# Designing a nanobody against a RelE/ParE family toxin

The target is a RelE/ParE family toxin from a type II toxin-antitoxin system of Actinomycetes. Its site is a largely hydrophobic helix face with charged residues at both ends and a glycine-rich loop alongside.

Target sequence: MHDVVYFRRPDSGVMPGRDYLKTLPTKVRATMVACLMAVAEAPPKRFAGGGYWEAMHGEMTGWFEVRVDGKDRMHHRLFCRLDYEAKGHDKPLLVVIAGMSKPFRTRFATSDYASVRELGEEYYAQNPRSIG

Starting nanobody: EVQLVESGGGLVQAGGSLRLSCAASGSGFTTIFSRWYRQAPGKQRELVASIFSDGISYYVDSVKGRFTISRDNAENTLYLQMNSLKPEDTAVYYCWDFILGDGYYEYWGQGTQVTVSS

Predicted starting complex, target first:
């Protein structure tokens, strides 16, 4: 069983994943929260997610995403890492790093994914981790 | 306030079937995610199956292919169809709902006994 945690940027105190969730339509946010709970208990690498939880590939290898589509014709994505090396934690962590939304039938830009990876690097740059 | 009431438990021969129901009462809520758990004597409560409101479901390996979780959103009722029952399926079965109202809430049912005899 993993603990669900949110990355907190050390310098600003901003929590990009948590703050993103607050911008979502209420049912979409509730579904994201339910998915995180389900995945953390399964555990994450064994969750056969029906499209709600997917391992990412290519430049995003080692990342996972929560995927929820809303009635607003938007793809909503939450980008996560699995952390087995966080000091001060007995359980492995399901870390919510950031989230983004896009209209159906569009793609995130390469720079959007690069920005997510940069936030991930900030998370891993210190141990104990910066968590909110 | 939401109340969950399980029914459909009982005594059944190995290889038989049972259908569990869990009726949710109350108003002003949306069920997001539902689960069945079970607890055998002397063991910890364990997950059996899960279902999202859109029907996407997940099963633990020991019941996959034998059990089917389903939900009637209009009746606010969760089901577990249990086929090819084995003595090791003997347990108290609990339903659990994750509900959106004016906040997020989780509710448990009281449990229903399932006993599978050889």
């Amino acid at each position: 069983m993993h603990d669900v945690v949110y990355f907190r940027r050390p310098d600003s105190g901003v929590m990009p994943g948590r703050d993103y969730l607050k911008t979502l339509p209420t049912k979409v946010r509730a579904t994201m929260v339910a998915c995180l709970m389900a995945v953390a208990e399964a555990p994450p690498k064994r969750f056969a997610g029906g499209g709600y939880w997917e391992a990412m590939h290519g430049e995003m290898t080692g990342w996972f995403e929560v995927r929820v589509d809303g009635k607003d014709r938007m793809h909503h994505r939450l980008f996560c890492r699995l952390d087995y090396e966080a000091k001060g934690h007995d359980k492995p962590l399901l870390v919510v790093i950031a989230g983004m939304s896009k209209p159906f039938r569009t793609r995130f830009a390469t720079s959007d994914y690069a920005s997510v990876r940069e936030l991930g690097e900030e998370y891993y740059a210190q141990n104990p981790r910066s968590i909110g | 306030e939401v109340q969950l009431v399980e029914s459909g438990g009982g005594l059944v021969q190995a290889g038989g079937s049972l259908r569990l129901s869990c009726a949710a009462s109350g108003s002003g809520f949306t069920t997001i995610f539902s689960r069945w758990y079970r607890q055998a004597p002397g063991k910890q409560r364990e997950l059996v199956a899960s279902i999202f409101s859109d029907g996407i479901s997940y099963y633990v390996d020991s019941v996959k292919g034998r059990f089917t979780i389903s939900r009637d959103n209009a009746e606010n009722t969760l089901y577990l169809q249990m086929n090819s029952l084995k003595p090791e399926d003997t347990a108290v079965y609990y339903c659990w709902d994750f509900i959106l109202g004016d906040g997020y809430y989780e509710y448990w049912g009281q449990g229903t006994q399932v006993t599978v005899s050889s």

All structures here are models, and the effects on binding are predicted from them rather than measured. Numbering runs sequentially along each chain and follows no antibody scheme.

Initially, binder Ile32, Phe33, Trp96, Phe98, Leu100 and Tyr104 cover the helix, while Phe52, Asp54, Ile56 and Tyr58 reach the loop. Binder Arg35 forms a salt bridge with target Glu41. Each design is made from, and compared with, the best so far, called the current lead.

## Ile32Leu + Phe33Val + Phe52Leu + Ser53Gly

What happens when two aromatic rings become smaller aliphatic groups and their neighbours also change?

Result: The design is a far poorer predicted binder. It has no reliable placement on the target. Binder Phe33 and Phe52 both cover target Ala34 in the current lead, so lost packing is plausible, but the four changes cannot be separated.

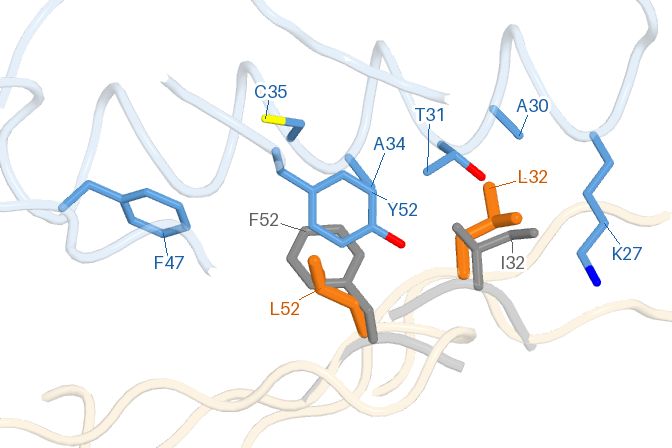
Phe52Leu and Ile32Leu laid onto the earlier pose, with old side chains gray, new ones orange, and target Lys27, Ala30, Thr31, Ala34, Cys35, Phe47 and Tyr52 blue. In every panel, a dashed line is a polar contact in that particular model; the text counts only contacts that most of the models share.

## Phe52Lys

Can lysine replace this CDR2 ring?

Result: The change is predicted to destabilize the complex greatly. Binder Phe52 rests against target Ala34, Cys35 and Tyr52, whereas the lysine design cannot be placed with confidence. Burying a charge in this mostly nonpolar patch is probably costly.

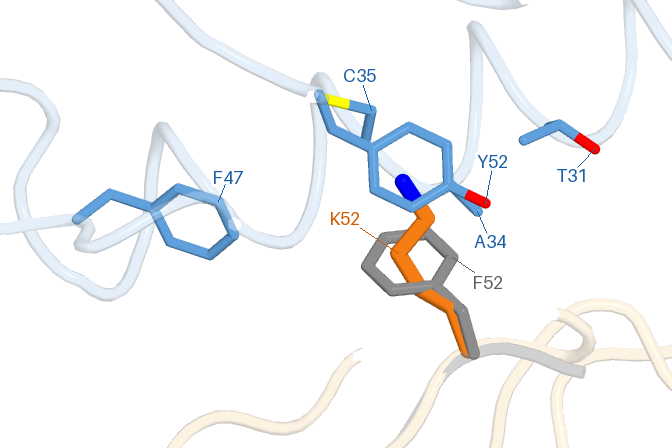
Phe52Lys laid onto the earlier pose, beside target Thr31, Ala34, Cys35, Phe47 and Tyr52.

## Leu100Tyr

What does a larger, aromatic side chain do here in CDR3?

Result: The prediction is essentially unchanged, and leucine stays. Tyrosine keeps the contact with target Thr26 and adds Lys27, but binder Tyr104 loses its hydrogen bond to target Arg29. The gains and losses may cancel.

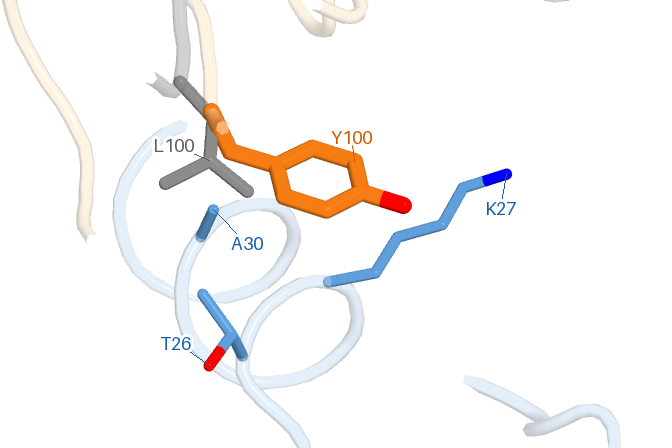
Leu100Tyr with target Thr26, Lys27 and Ala30.

## Thr30Trp + Phe52Gln + Ser53Tyr + Tyr104Phe

How do two added rings, a polar residue 52 and a removed hydroxyl fare together?

Result: This design comes out far behind in the prediction. Its binding geometry is uncertain. Binder residues 30 and 53 previously only graze target Lys27; large rings there might crowd the helix, or glutamine might suit the nonpolar patch poorly. No single change can be blamed.

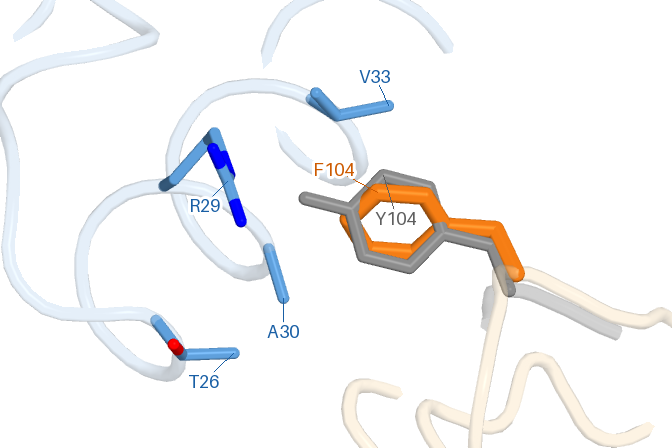
Tyr104Phe laid onto the earlier pose, near target Thr26, Arg29, Ala30 and Val33.

## Thr30Val

Does exchanging a hydroxyl for a methyl group matter here in CDR1?

Result: Predicted binding stays about level, so threonine remains. Either residue only brushes target Lys27, which suggests that neither contributes much.

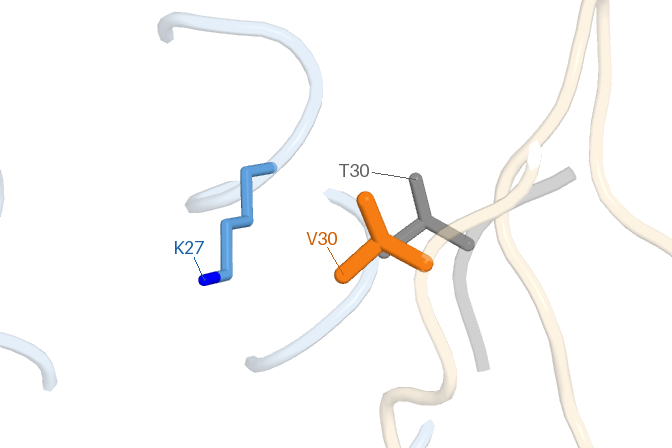
Thr30Val beside target Lys27.

## Phe52Ile

Can a branched hydrophobic side chain stand in for the ring?

Result: The design is expected to be a weaker binder. No dependable arrangement replaces the ring's packing against target Ala34, Cys35 and Tyr52. Hydrophobicity alone seems insufficient, and isoleucine's branch next to the backbone may fit awkwardly.

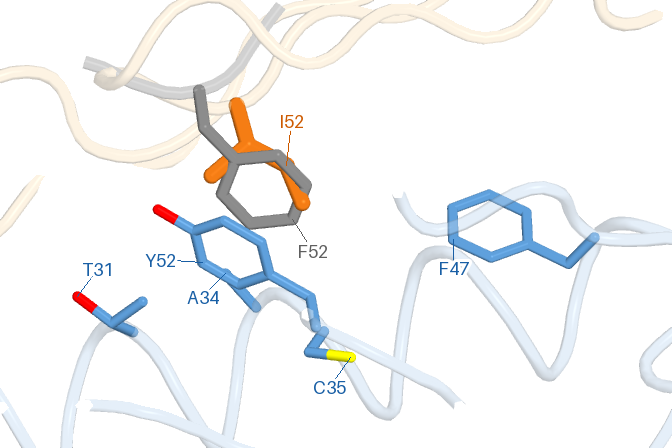
Phe52Ile with target Thr31, Ala34, Cys35, Phe47 and Tyr52.

## Ser53Asp + Tyr104Phe

What follows from adding a negative charge in CDR2 and removing a hydroxyl in CDR3?

Result: The modelled interface improves, and this becomes the current lead. Binder Asp53 forms a salt bridge with target Lys27, which serine scarcely reaches. Binder Phe104 lies against target Arg29 and Ala30, giving up tyrosine's hydrogen bond to Arg29 and contact with Val33. The charge pairing may help, though neither change is tested alone.

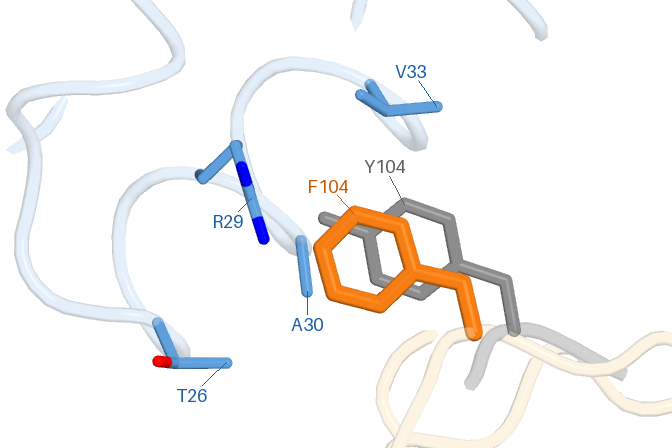
Tyr104Phe with target Thr26, Arg29, Ala30 and Val33.

## Ile32Lys

How does a positive charge fare at this CDR1 position?

Result: The design is expected to be a much weaker binder. Isoleucine sits against target Lys27 and Ala30, while lysine leaves the binder's position unresolved. In this lead's arrangement, the new charge may lie too near target Lys27.

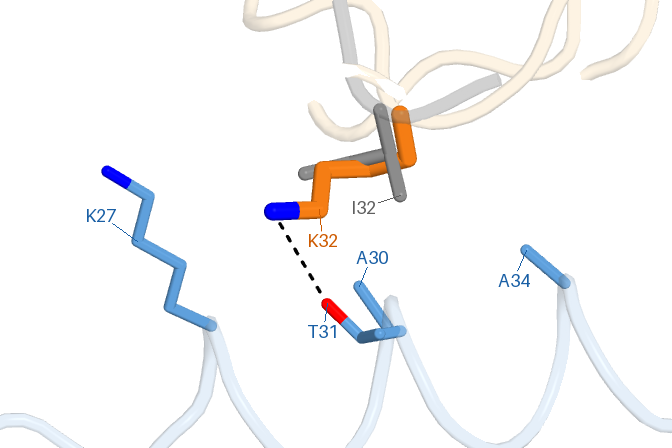
Ile32Lys with target Lys27, Ala30, Thr31 and Ala34.

## Phe33Tyr

What does adding a hydroxyl to this CDR1 ring do?

Result: The design comes out ahead in the prediction and becomes the current lead. Both rings cover target Ala34 and Ala38, and binder Arg35 loses its salt bridge to target Glu41. These contacts do not explain the gain.

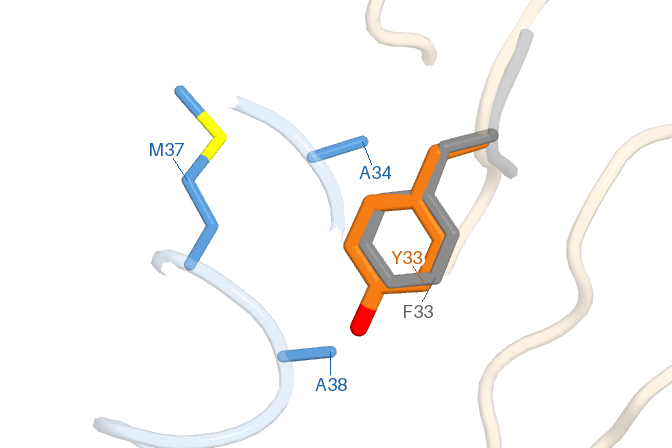
Phe33Tyr with target Ala34, Met37 and Ala38.

## Ile32Lys + Phe52Leu + Asp54Asn + Ile56Ser

What happens when lysine at 32 accompanies three CDR2 changes?

Result: The combination is predicted to stabilize the complex, and all four changes are kept. Binder Asn54 trades aspartate's hydrogen bond to target Tyr52 for bonds to the backbone of Gly49 and Gly50. Binder Ser56 also bonds to the target Gly49 backbone, replacing isoleucine's packing on Gly50 and Tyr52. Glycine's lack of a side chain leaves its backbone accessible to such small polar groups.

Binder Leu52 keeps target Ala34 and Ala38 but exchanges Cys35 and Tyr52 for Phe47. Binder Lys32 hydrogen-bonds to target Thr31, without isoleucine's Lys27 contact, and binder Asp53 swaps its salt bridge for a hydrogen bond to target Tyr52. This rearrangement may be why lysine is now tolerated, but the credit belongs to the set.

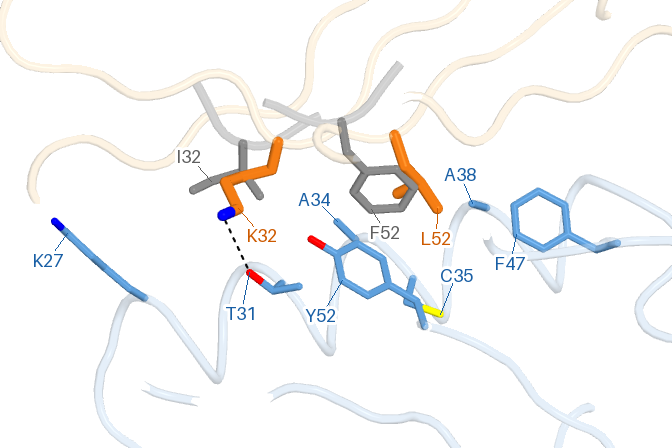
Phe52Leu and Ile32Lys with target Lys27, Thr31, Ala34, Cys35, Ala38, Phe47 and Tyr52.

## Asn54Met

Can a longer, nonpolar side chain serve beside the target loop?

Result: The modelled interface deteriorates sharply. Methionine makes no lasting target contact, so the backbone bonds to target Gly49 and Gly50 disappear. Binder Tyr58 also leaves target Pro43 and Phe47, suggesting that asparagine helps seat the surrounding segment.

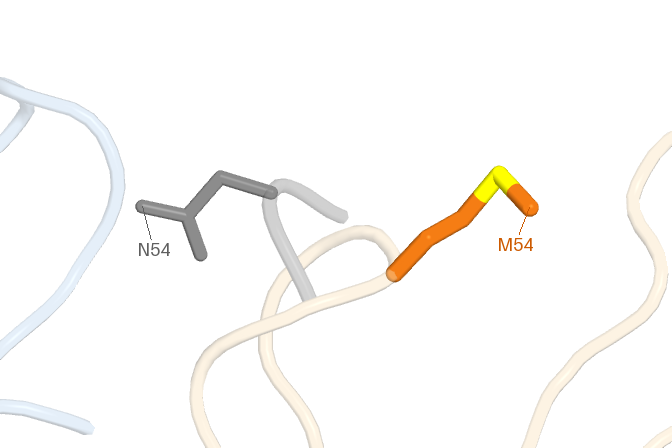
Asn54Met, with the old binder laid onto the new pose and no target residue close enough to draw.

## Asn54Thr + Leu100Gln

What if residue 54 is shorter but still polar, and residue 100 becomes an amide?

Result: A much poorer predicted binder emerges. Binder Thr54 touches target Gly50 and Tyr52, but binder residues 54 and 56 both lose their bonds to the loop backbone. Binder Gln100 retains target Lys27 and Ala30 while losing Thr26. The missing hydrogen bonds are a likely cause, although either change could contribute.

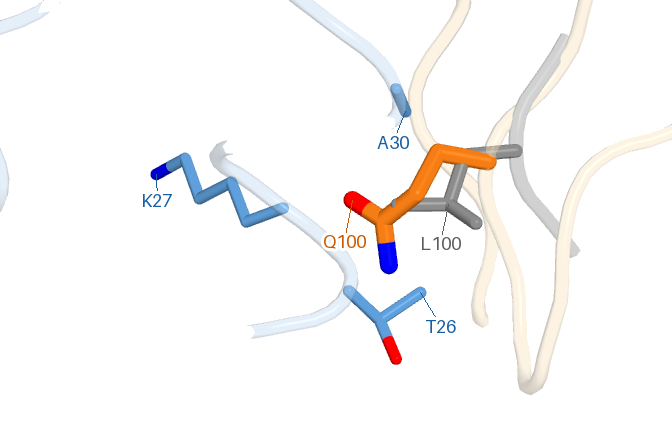
Leu100Gln with target Thr26, Lys27 and Ala30.

## Asn54Gln + Ser56Gln + Phe98Met + Leu100Ser

How do longer polar residues in CDR2 combine with less bulk in CDR3?

Result: The design falls far behind in the prediction. No trustworthy bound arrangement is found. The glutamines may be too long for the loop backbone, and CDR3 may cover the helix less well, but these effects cannot be disentangled.

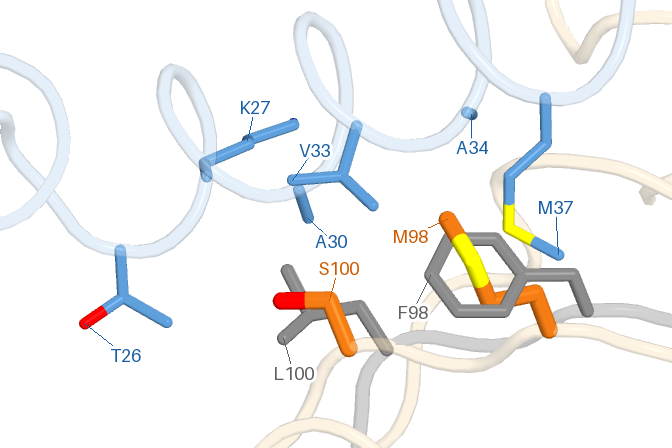
Phe98Met and Leu100Ser with target Thr26, Lys27, Ala30, Val33, Ala34 and Met37.

## Phe98Met

What does methionine at 98 do alone?

Result: It is predicted to destabilize the complex. Phenylalanine spans target Val33, Ala34 and Met37, whereas methionine reaches only Met37. A broad ring probably covers this hydrophobic surface better than a flexible chain.

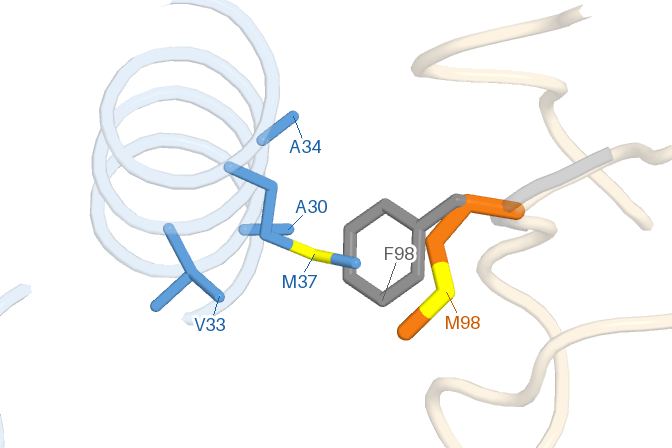
Phe98Met with target Ala30, Val33, Ala34 and Met37.

## Arg35Ser

Can a short, neutral residue replace this arginine?

Result: The design is expected to be a far weaker binder. Arginine lies against target Glu41, which serine hardly reaches. Binder Tyr33 and Tyr37 gain hydrogen bonds to that glutamate, apparently without compensating. Arginine's length and charge may matter even without a salt bridge.

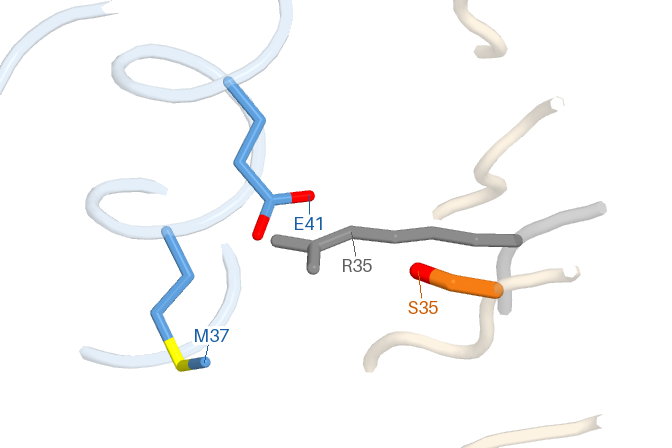
Arg35Ser with target Met37 and Glu41.

## The final design

The best design carries Ile32Lys + Phe33Tyr + Phe52Leu + Ser53Asp + Asp54Asn + Ile56Ser + Tyr104Phe. It is a far better predicted binder than the starting nanobody, and its interface is modelled with confidence.

Final sequence: EVQLVESGGGLVQAGGSLRLSCAASGSGFTTKYSRWYRQAPGKQRELVASILDNGSSYYVDSVKGRFTISRDNAENTLYLQMNSLKPEDTAVYYCWDFILGDGFYEYWGQGTQVTVSS

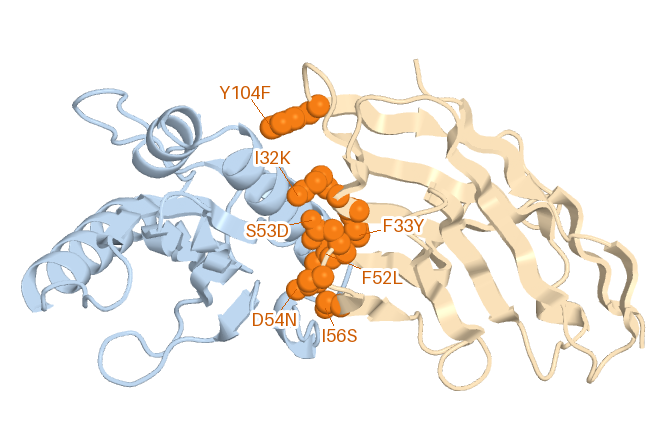
The final complex, with the target pale blue, the binder pale orange and side chains that differ from the start as orange spheres.

## What this target wants

Along the helix, the predictions favor hydrophobic cover, notably a ring at binder position 98 over target Val33, Ala34 and Met37, with binder Tyr33, Leu100 and Phe104 around it. They also favor keeping the long, positive binder Arg35 beside target Glu41.

At the glycine-rich loop, they favor short polar side chains that bond to the backbone, especially binder Asn54, accompanied by Ser56. Between helix and loop, binder position 52 suits phenylalanine or, with the accompanying changes, leucine. Binder Lys32 likewise succeeds only in combination, and binder Asp53 finds a polar partner in either arrangement.

The predictions argue against lysine or isoleucine at binder position 52, methionine at 54 or 98, and serine at 35.